The target was the transcription regulator PadR N-terminal domain-containing protein from Candidatus Campbellbacteria.

Target sequence: MPIKNFLVLSILYSGQSKEVSEIYQILLLEYEIEISLSGLYVVINKMKKDKLIYSRYADGKKYVLTITQTGKEEFNETKKILEKVFSKIY

Starting nanobody, numbered sequentially along the chain: QVQLQESGGGLVQAGGSLRLSCAASGSLSDLLIVGWYRQAPGKQRELLASILNDGTTAYADSVKDRFTISRDNAKNTVYLQINSLKPEDTAVYYCNSKKRLRPGVVESYWGQGTQVTVSS

All structures and binding effects here came from computation rather than experiment.

In the first trial, p.Thr56Asn and p.Asn96Ser were predicted to weaken binding relative to the starting design, which served as the template. In CDR2, Thr56 had grazed target Ser21 and Gln25, whereas asparagine reached only Gln25. In CDR3, the shorter Ser96 lost a faint contact with target Leu29. Binder Ala58 gained packing on target Gln25, but framework Tyr37 stopped packing on target Glu30. The template was kept.

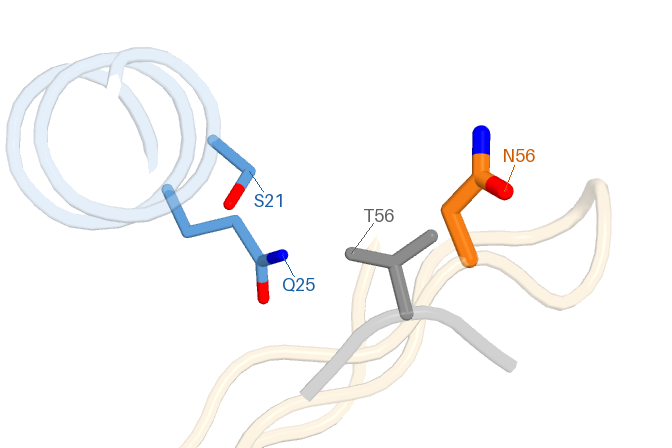
Close-up of p.Thr56Asn near target Ser21 and Gln25, with the old side chain gray, the new one orange and target residues blue. The close-ups each come from a single predicted structure, whose polar contacts are dashed; the text goes by what most predictions agree on, which may be fewer bonds.

Next, p.Ser50Leu, p.Lys98Met and p.Arg100His gave what was likely a far poorer binder, with no reliable pose. Ser50 in CDR2 had hydrogen-bonded to target Gln25, while Lys98 and Arg100 in CDR3 had formed salt bridges with target Glu32 and Glu34, respectively. Leucine's side chain cannot hydrogen-bond, methionine is uncharged and histidine is mostly neutral, so several polar anchors were probably lost together.

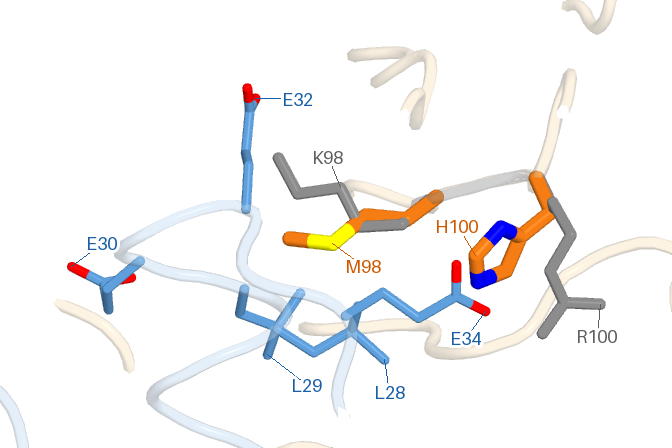
The p.Lys98Met and p.Arg100His substitutions, overlaid on the template's pose near target Leu29, Glu32 and Glu34.

The p.Gly35Lys and p.Ser50Tyr form performed far worse than the template in the model and could not be placed with confidence. Gly35, in CDR1, had lightly touched target Leu29, and Ser50 had reached target Gln25. Both small residues became large ones, which may have kept the target helix from settling against the binder.

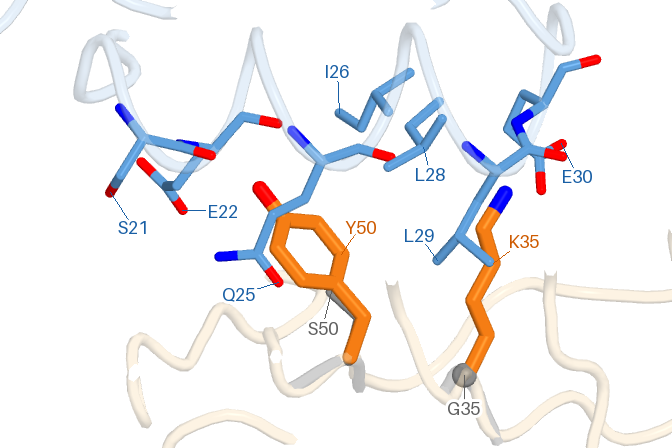
The p.Ser50Tyr and p.Gly35Lys substitutions, overlaid on the template's pose near target Gln25 and Leu29.

The binder bearing p.Ser50Thr and p.Gly104Ala was predicted to engage the target far less tightly, again without a dependable pose. Each substitution added just a methyl group. Threonine retained a hydroxyl, but its branch may have hindered the hydrogen bond to target Gln25. Alternatively, alanine may have restricted CDR3 where Gly104 had brushed target Glu34.

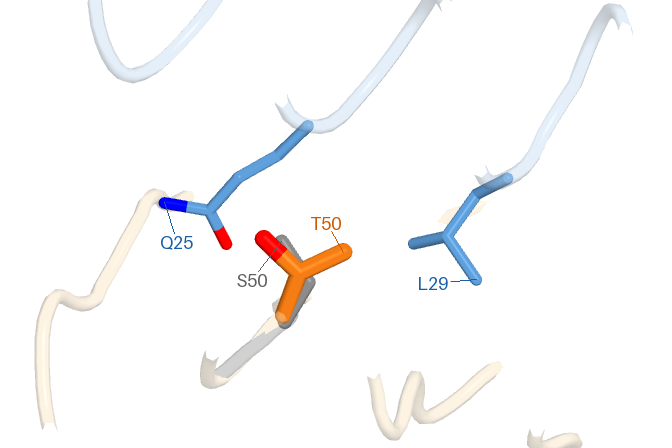
The p.Ser50Thr substitution, overlaid on the template's pose near target Gln25 and Leu29.

Computationally, the binder carrying p.Gly35Glu and p.Gly104Ala bound much less favorably than the template, and its placement was uncertain. Glutamate put bulk and charge where glycine had lain near the hydrophobic target Leu29, a plausible mismatch. Because p.Gly104Ala appeared in both this trial and the previous one, it also remained a suspect.

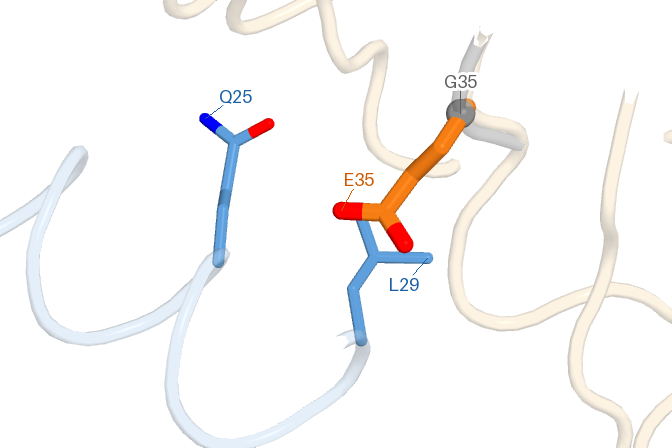
The p.Gly35Glu substitution, overlaid on the template's pose near target Gln25 and Leu29.

For p.Leu32Ile and p.Ala58Tyr, the model expected binding to rise. In CDR2, Ala58 had packed only on target Glu22, while tyrosine's broad ring also covered Gln25 and Ile26. In CDR1, Ile32 merely grazed target Leu28, on which leucine had packed. Binder Tyr37 traded its contacts with target Glu30 for a hydrogen bond to the Leu29 backbone, and the binder's Thr57 backbone bonded to target Gln25. A like-charge approach between binder Lys64 and target Lys62 also disappeared. Tyrosine's wider coverage was a plausible cause, though it was not tested alone. This variant became the template.

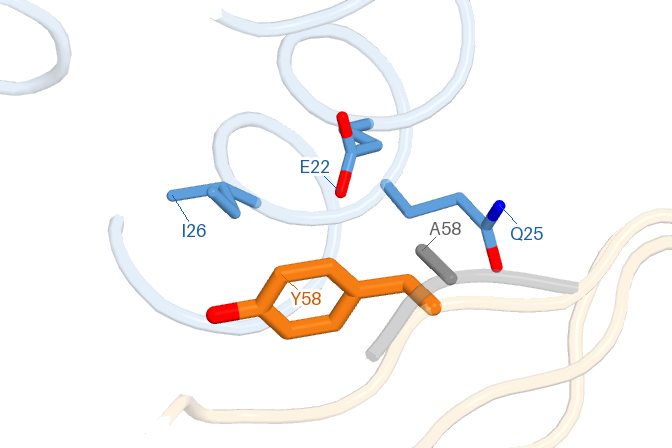
Close-up of p.Ala58Tyr with target Glu22, Gln25 and Ile26.

With p.Ile33Val and p.Tyr59Phe, the binder was likely on par with the template, which stayed in place. In CDR1, the smaller Val33 gave up isoleucine's packing on target Gln25 but kept that on Leu28 and Leu29, suggesting that the leucines were the partners that mattered. Neither residue at binder position 59 contacted the target consistently. Framework Leu47 lost its packing on target Glu30 at no evident cost.

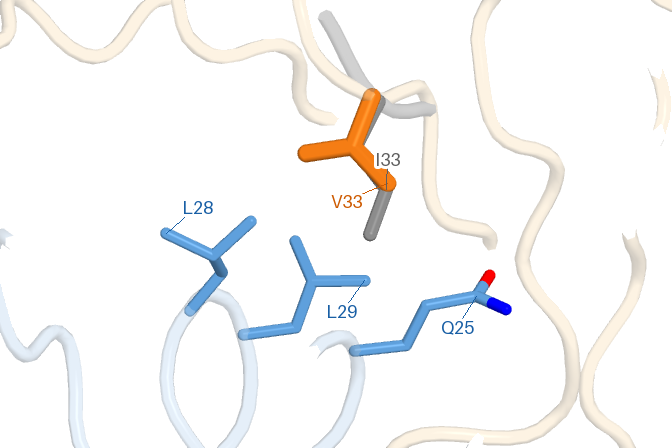
Close-up of p.Ile33Val with target Gln25, Leu28 and Leu29.

The form combining p.Ile33Val, p.Thr56Asp and p.Thr57Pro was predicted to perform better than the template. Val33 again packed on target Leu28 and Leu29. Where Thr56 had made only glancing contacts, Asp56 packed on target Ser21 and hydrogen-bonded through its backbone to Gln25. Pro57 lost threonine's backbone bond to Gln25, only brushing it and target Glu22, but binder Ile51 gained such a bond. Since valine had appeared neutral before, the CDR2 pair probably helped by reshaping the loop around Gln25. All three substitutions entered the template.

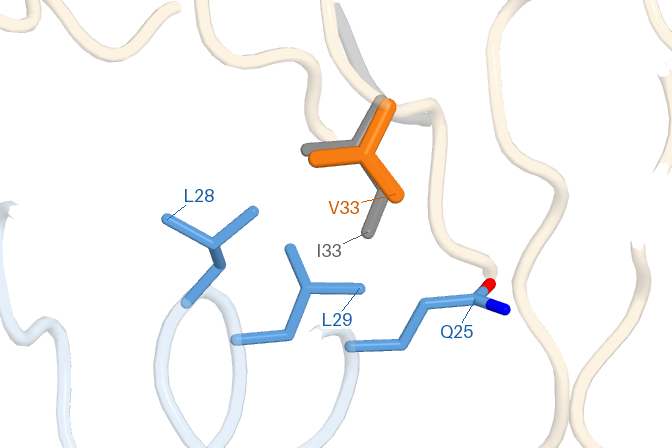
Close-up of p.Ile33Val, from the variant also carrying p.Thr56Asp and p.Thr57Pro, with target Gln25, Leu28 and Leu29.

The binder bearing p.Val33Thr, p.Leu52Tyr and p.Lys98Leu engaged the target far less tightly in the model, with no credible pose. Threonine brought a hydroxyl to a site that had packed on target Leu28 and Leu29. Tyrosine enlarged CDR2 position 52, where leucine had fitted against target Tyr24 and Gln25. Leu98 could not reproduce the salt bridge to target Glu32. Any of these could have been responsible.

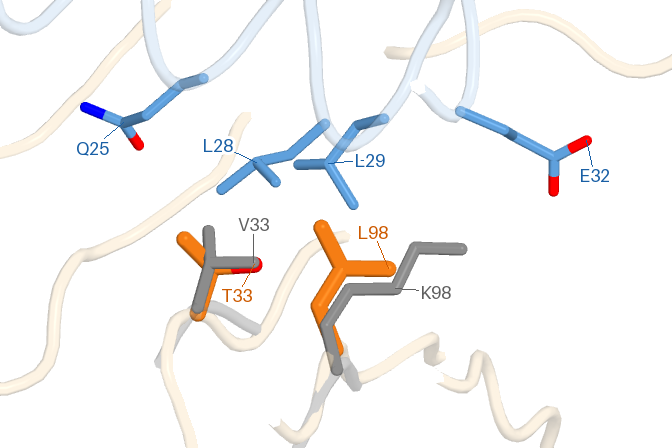
The p.Lys98Leu and p.Val33Thr substitutions, overlaid on the template's pose near target Leu28, Leu29 and Glu32.

Computationally, p.Tyr58Thr with p.Lys98Ile compared very unfavorably with the template and left the pose unresolved. Threonine was probably too short to span target Glu22, Gln25 and Ile26. Lysine had done double duty, packing on target Leu29 and pairing its charge with Glu32, and isoleucine could offer only the hydrophobic part.

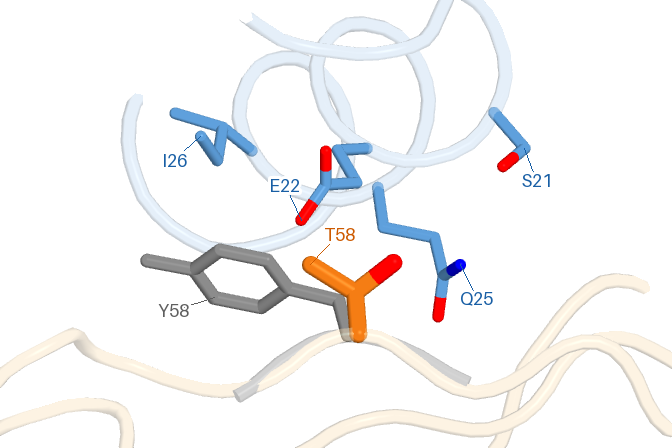
The p.Tyr58Thr substitution, overlaid on the template's pose near target Glu22, Gln25 and Ile26.

For p.Gly35Met and p.Tyr58Phe, the model expected binding to fall sharply, and it found no convincing pose. Phenylalanine preserved the ring that had packed on target Glu22, Gln25 and Ile26, so crowding by methionine near Leu29 seemed the likelier explanation. With lysine, glutamate and now methionine faring poorly at position 35, size looked more important than charge.

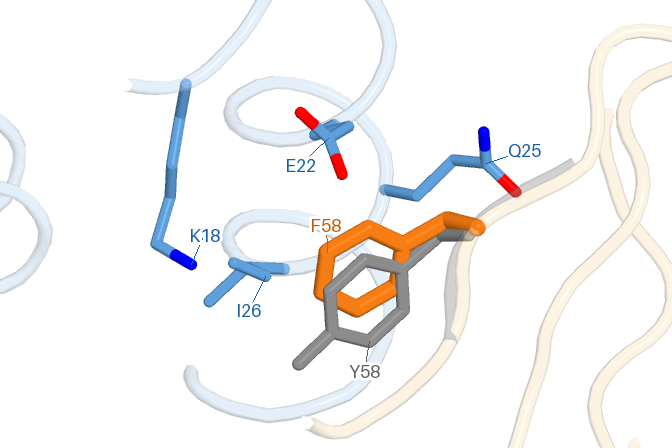
The p.Tyr58Phe substitution, overlaid on the template's pose near target Glu22, Gln25 and Ile26.

Introducing p.Ile32Tyr, p.Gly104His and p.Val106Lys likely made a far poorer binder, although a pose was retained. Ile32 had packed on target Tyr24 in the current template, whereas tyrosine lay on target Leu28. His104, like glycine, only skimmed target Glu34. In CDR3, Val106 had packed on Glu34, but lysine just brushed it and target Ile33, forming no salt bridge. Binder Lys98 also lost its bridge to target Glu32. Adding positive charge near an acidic loop thus did not guarantee an ion pair.

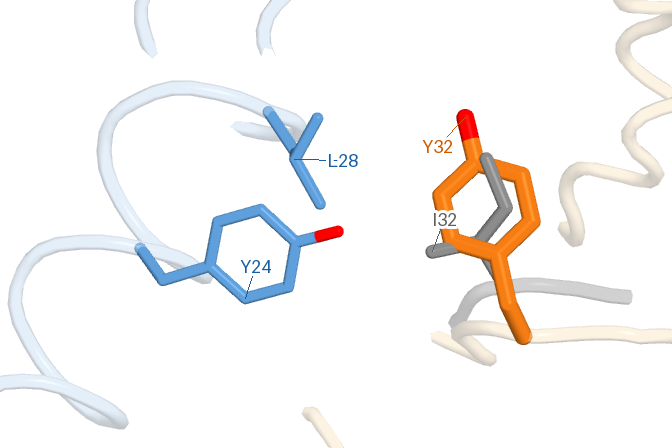
Close-up of p.Ile32Tyr with target Tyr24 and Leu28.

The p.Leu52Gln, p.Asn96Tyr and p.Arg100Lys form was modelled as far worse than the template and had no trustworthy placement. Glutamine made the contact with target Tyr24 and Gln25 more polar, and tyrosine added bulk where Asn96 had grazed target Leu29. Arg100 had by now hydrogen-bonded to the backbone of target Ile35 and packed on Ser36. Lysine kept the charge but may have lacked the reach or bonding geometry.

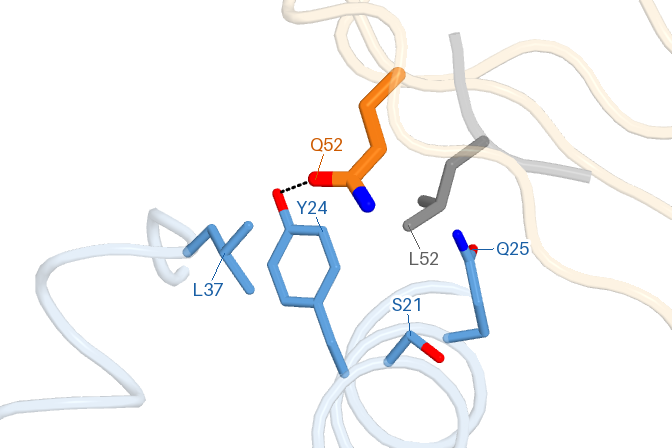
Close-up of p.Leu52Gln with target Ser21, Tyr24 and Gln25.

The binder bearing p.Ile32Leu and p.Ser50Phe was expected to bind far less tightly and did not dock reliably. Leucine replaced the isoleucine on target Tyr24, but the starting design had accommodated it. That pointed toward phenylalanine, which removed the hydroxyl that bonded to target Gln25 and put a large ring in its place.

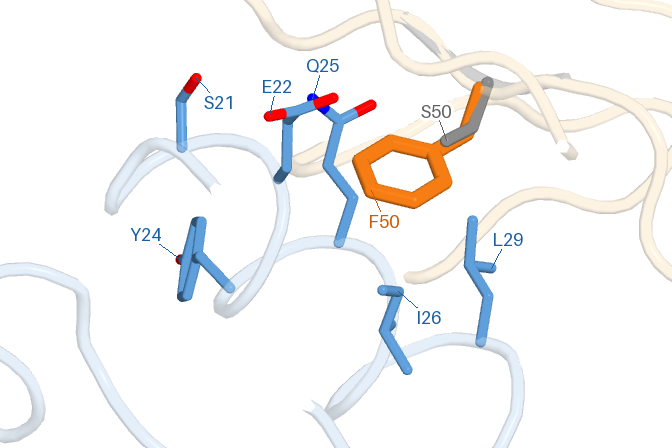
The p.Ser50Phe substitution, overlaid on the template's pose near target Tyr24, Gln25 and Leu29.

Computationally, the binder carrying p.Gly35Ser and p.Leu52Ser bound much less favorably, with no settled pose. Even serine may have been too large near target Leu29, while Ser52 offered little of leucine's hydrophobic surface to target Tyr24 and Gln25. The two effects could not be separated.

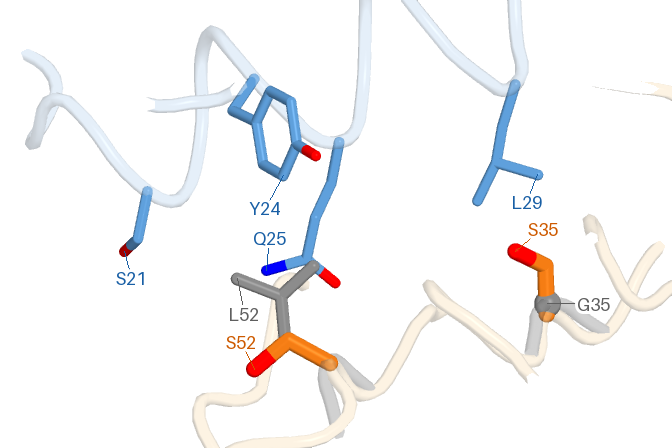
The p.Leu52Ser and p.Gly35Ser substitutions, overlaid on the template's pose near target Tyr24, Gln25 and Leu29.

For p.Ile32Leu, p.Tyr58Ser and p.Lys98Ile, the model expected a steep fall in binding and gave no clear pose. Alongside the mild change next to target Tyr24, the binder lost both the ring over target Glu22, Gln25 and Ile26 and the charge facing Glu32. A small residue at position 58 had supported a pose in the starting design, which cast more suspicion on the loss of lysine.

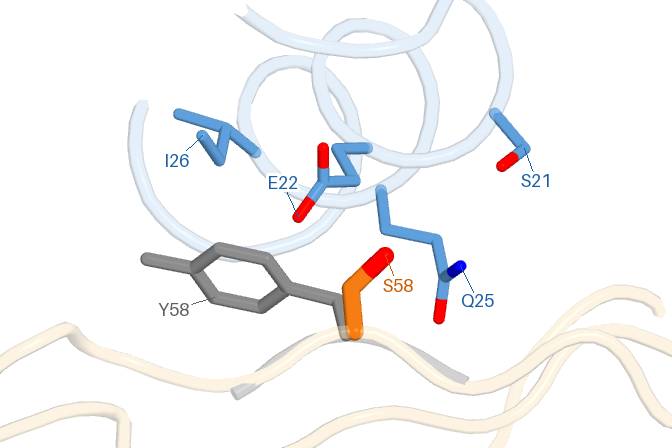
The p.Tyr58Ser substitution, overlaid on the template's pose near target Glu22, Gln25 and Ile26.

Together, p.Ile32Gln, p.Pro57Tyr and p.Tyr58Lys likely gave a far poorer binder, whose position was uncertain. Glutamine replaced a hydrophobic contact with target Tyr24, and Tyr57 removed proline's constraint on the loop beside target Glu22 and Gln25. Lys58 might have complemented Glu22, but probably could not match a flat ring's packing across the helix.

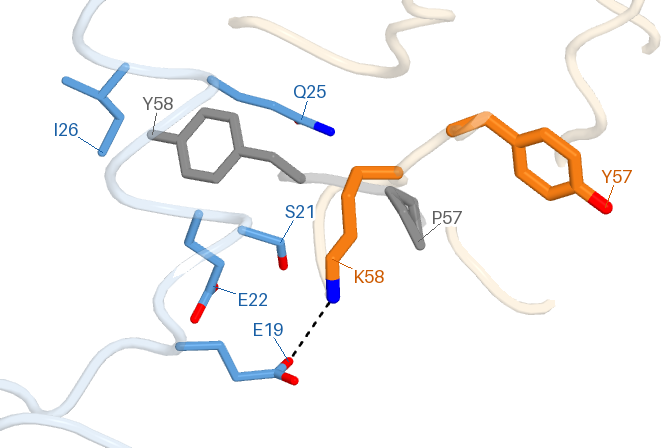
Close-up of p.Tyr58Lys and p.Pro57Tyr with target Glu22, Gln25 and Ile26.

The p.Leu28Ile, p.Ile32Leu and p.Pro57Thr form was predicted to perform on a par with the template, which was retained. Binder position 28, in CDR1, made no lasting contact with either residue. Leu32 touched target Tyr24 more lightly than isoleucine had, and Thr57 brushed target Glu22 and Gln25 as proline had. Neither Ile32 nor Pro57 therefore appeared essential, which suggested that Tyr58 and Asp56 had contributed more to the earlier gains.

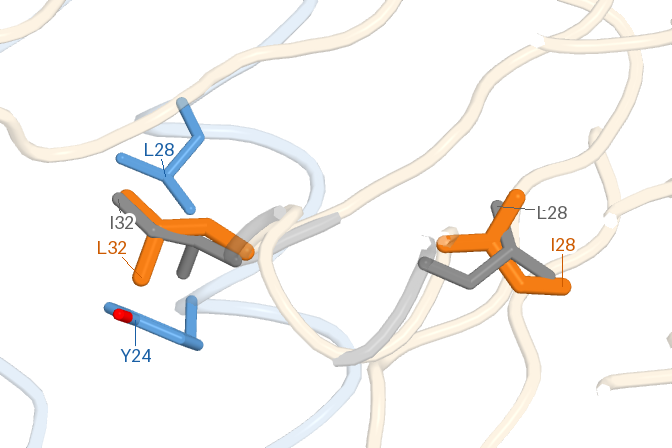
Close-up of p.Ile32Leu and p.Leu28Ile with target Tyr24 and Leu28.

The best design carried p.Leu32Ile, p.Ile33Val, p.Thr56Asp, p.Thr57Pro and p.Ala58Tyr. It was predicted to bind far better than the starting nanobody, with moderate confidence in the interface.

Final sequence: QVQLQESGGGLVQAGGSLRLSCAASGSLSDLIVVGWYRQAPGKQRELLASILNDGDPYYADSVKDRFTISRDNAKNTVYLQINSLKPEDTAVYYCNSKKRLRPGVVESYWGQGTQVTVSS

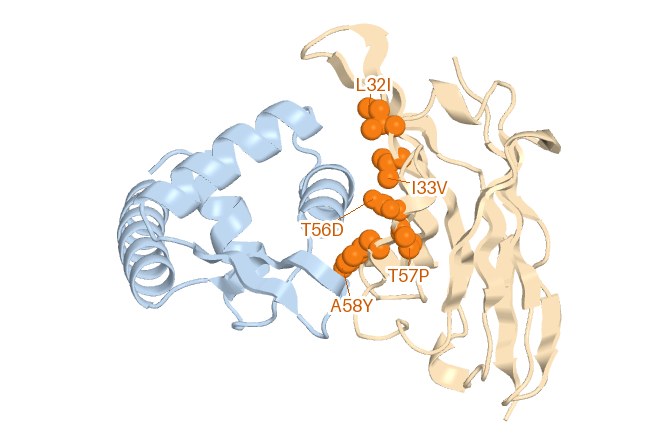
The whole final complex, with the target pale blue, the binder pale orange and side chains that differ from the start shown as orange spheres.

The predictions favored a binder that surrounded Gln25 on the target helix, hydrogen-bonding to it through Ser50 and the backbones of Ile51 and Asp56. Around that center, they favored Asp56 against target Ser21, a tyrosine at 58 across target Glu22, Gln25 and Ile26, and aliphatic residues at 32 and 52 against target Tyr24. Target Leu28 and Leu29 suited valine or isoleucine at binder position 33, with framework Tyr37 and Leu47 also covering Leu29. At the adjoining target loop, the preferred CDR3 offered Lys98 to Glu32, Arg100 to Ile35 and Ser36, and Val106 to Glu34.

Binder positions 28, 57 and 59 tolerated the changes tried. The predictions argued against enlarging Gly35, Ser50 or Gly104, replacing Leu52 with a polar or bulkier residue, and removing the charge of Lys98. Because substitutions always came in groups, these cautions rested on recurring patterns rather than isolated effects.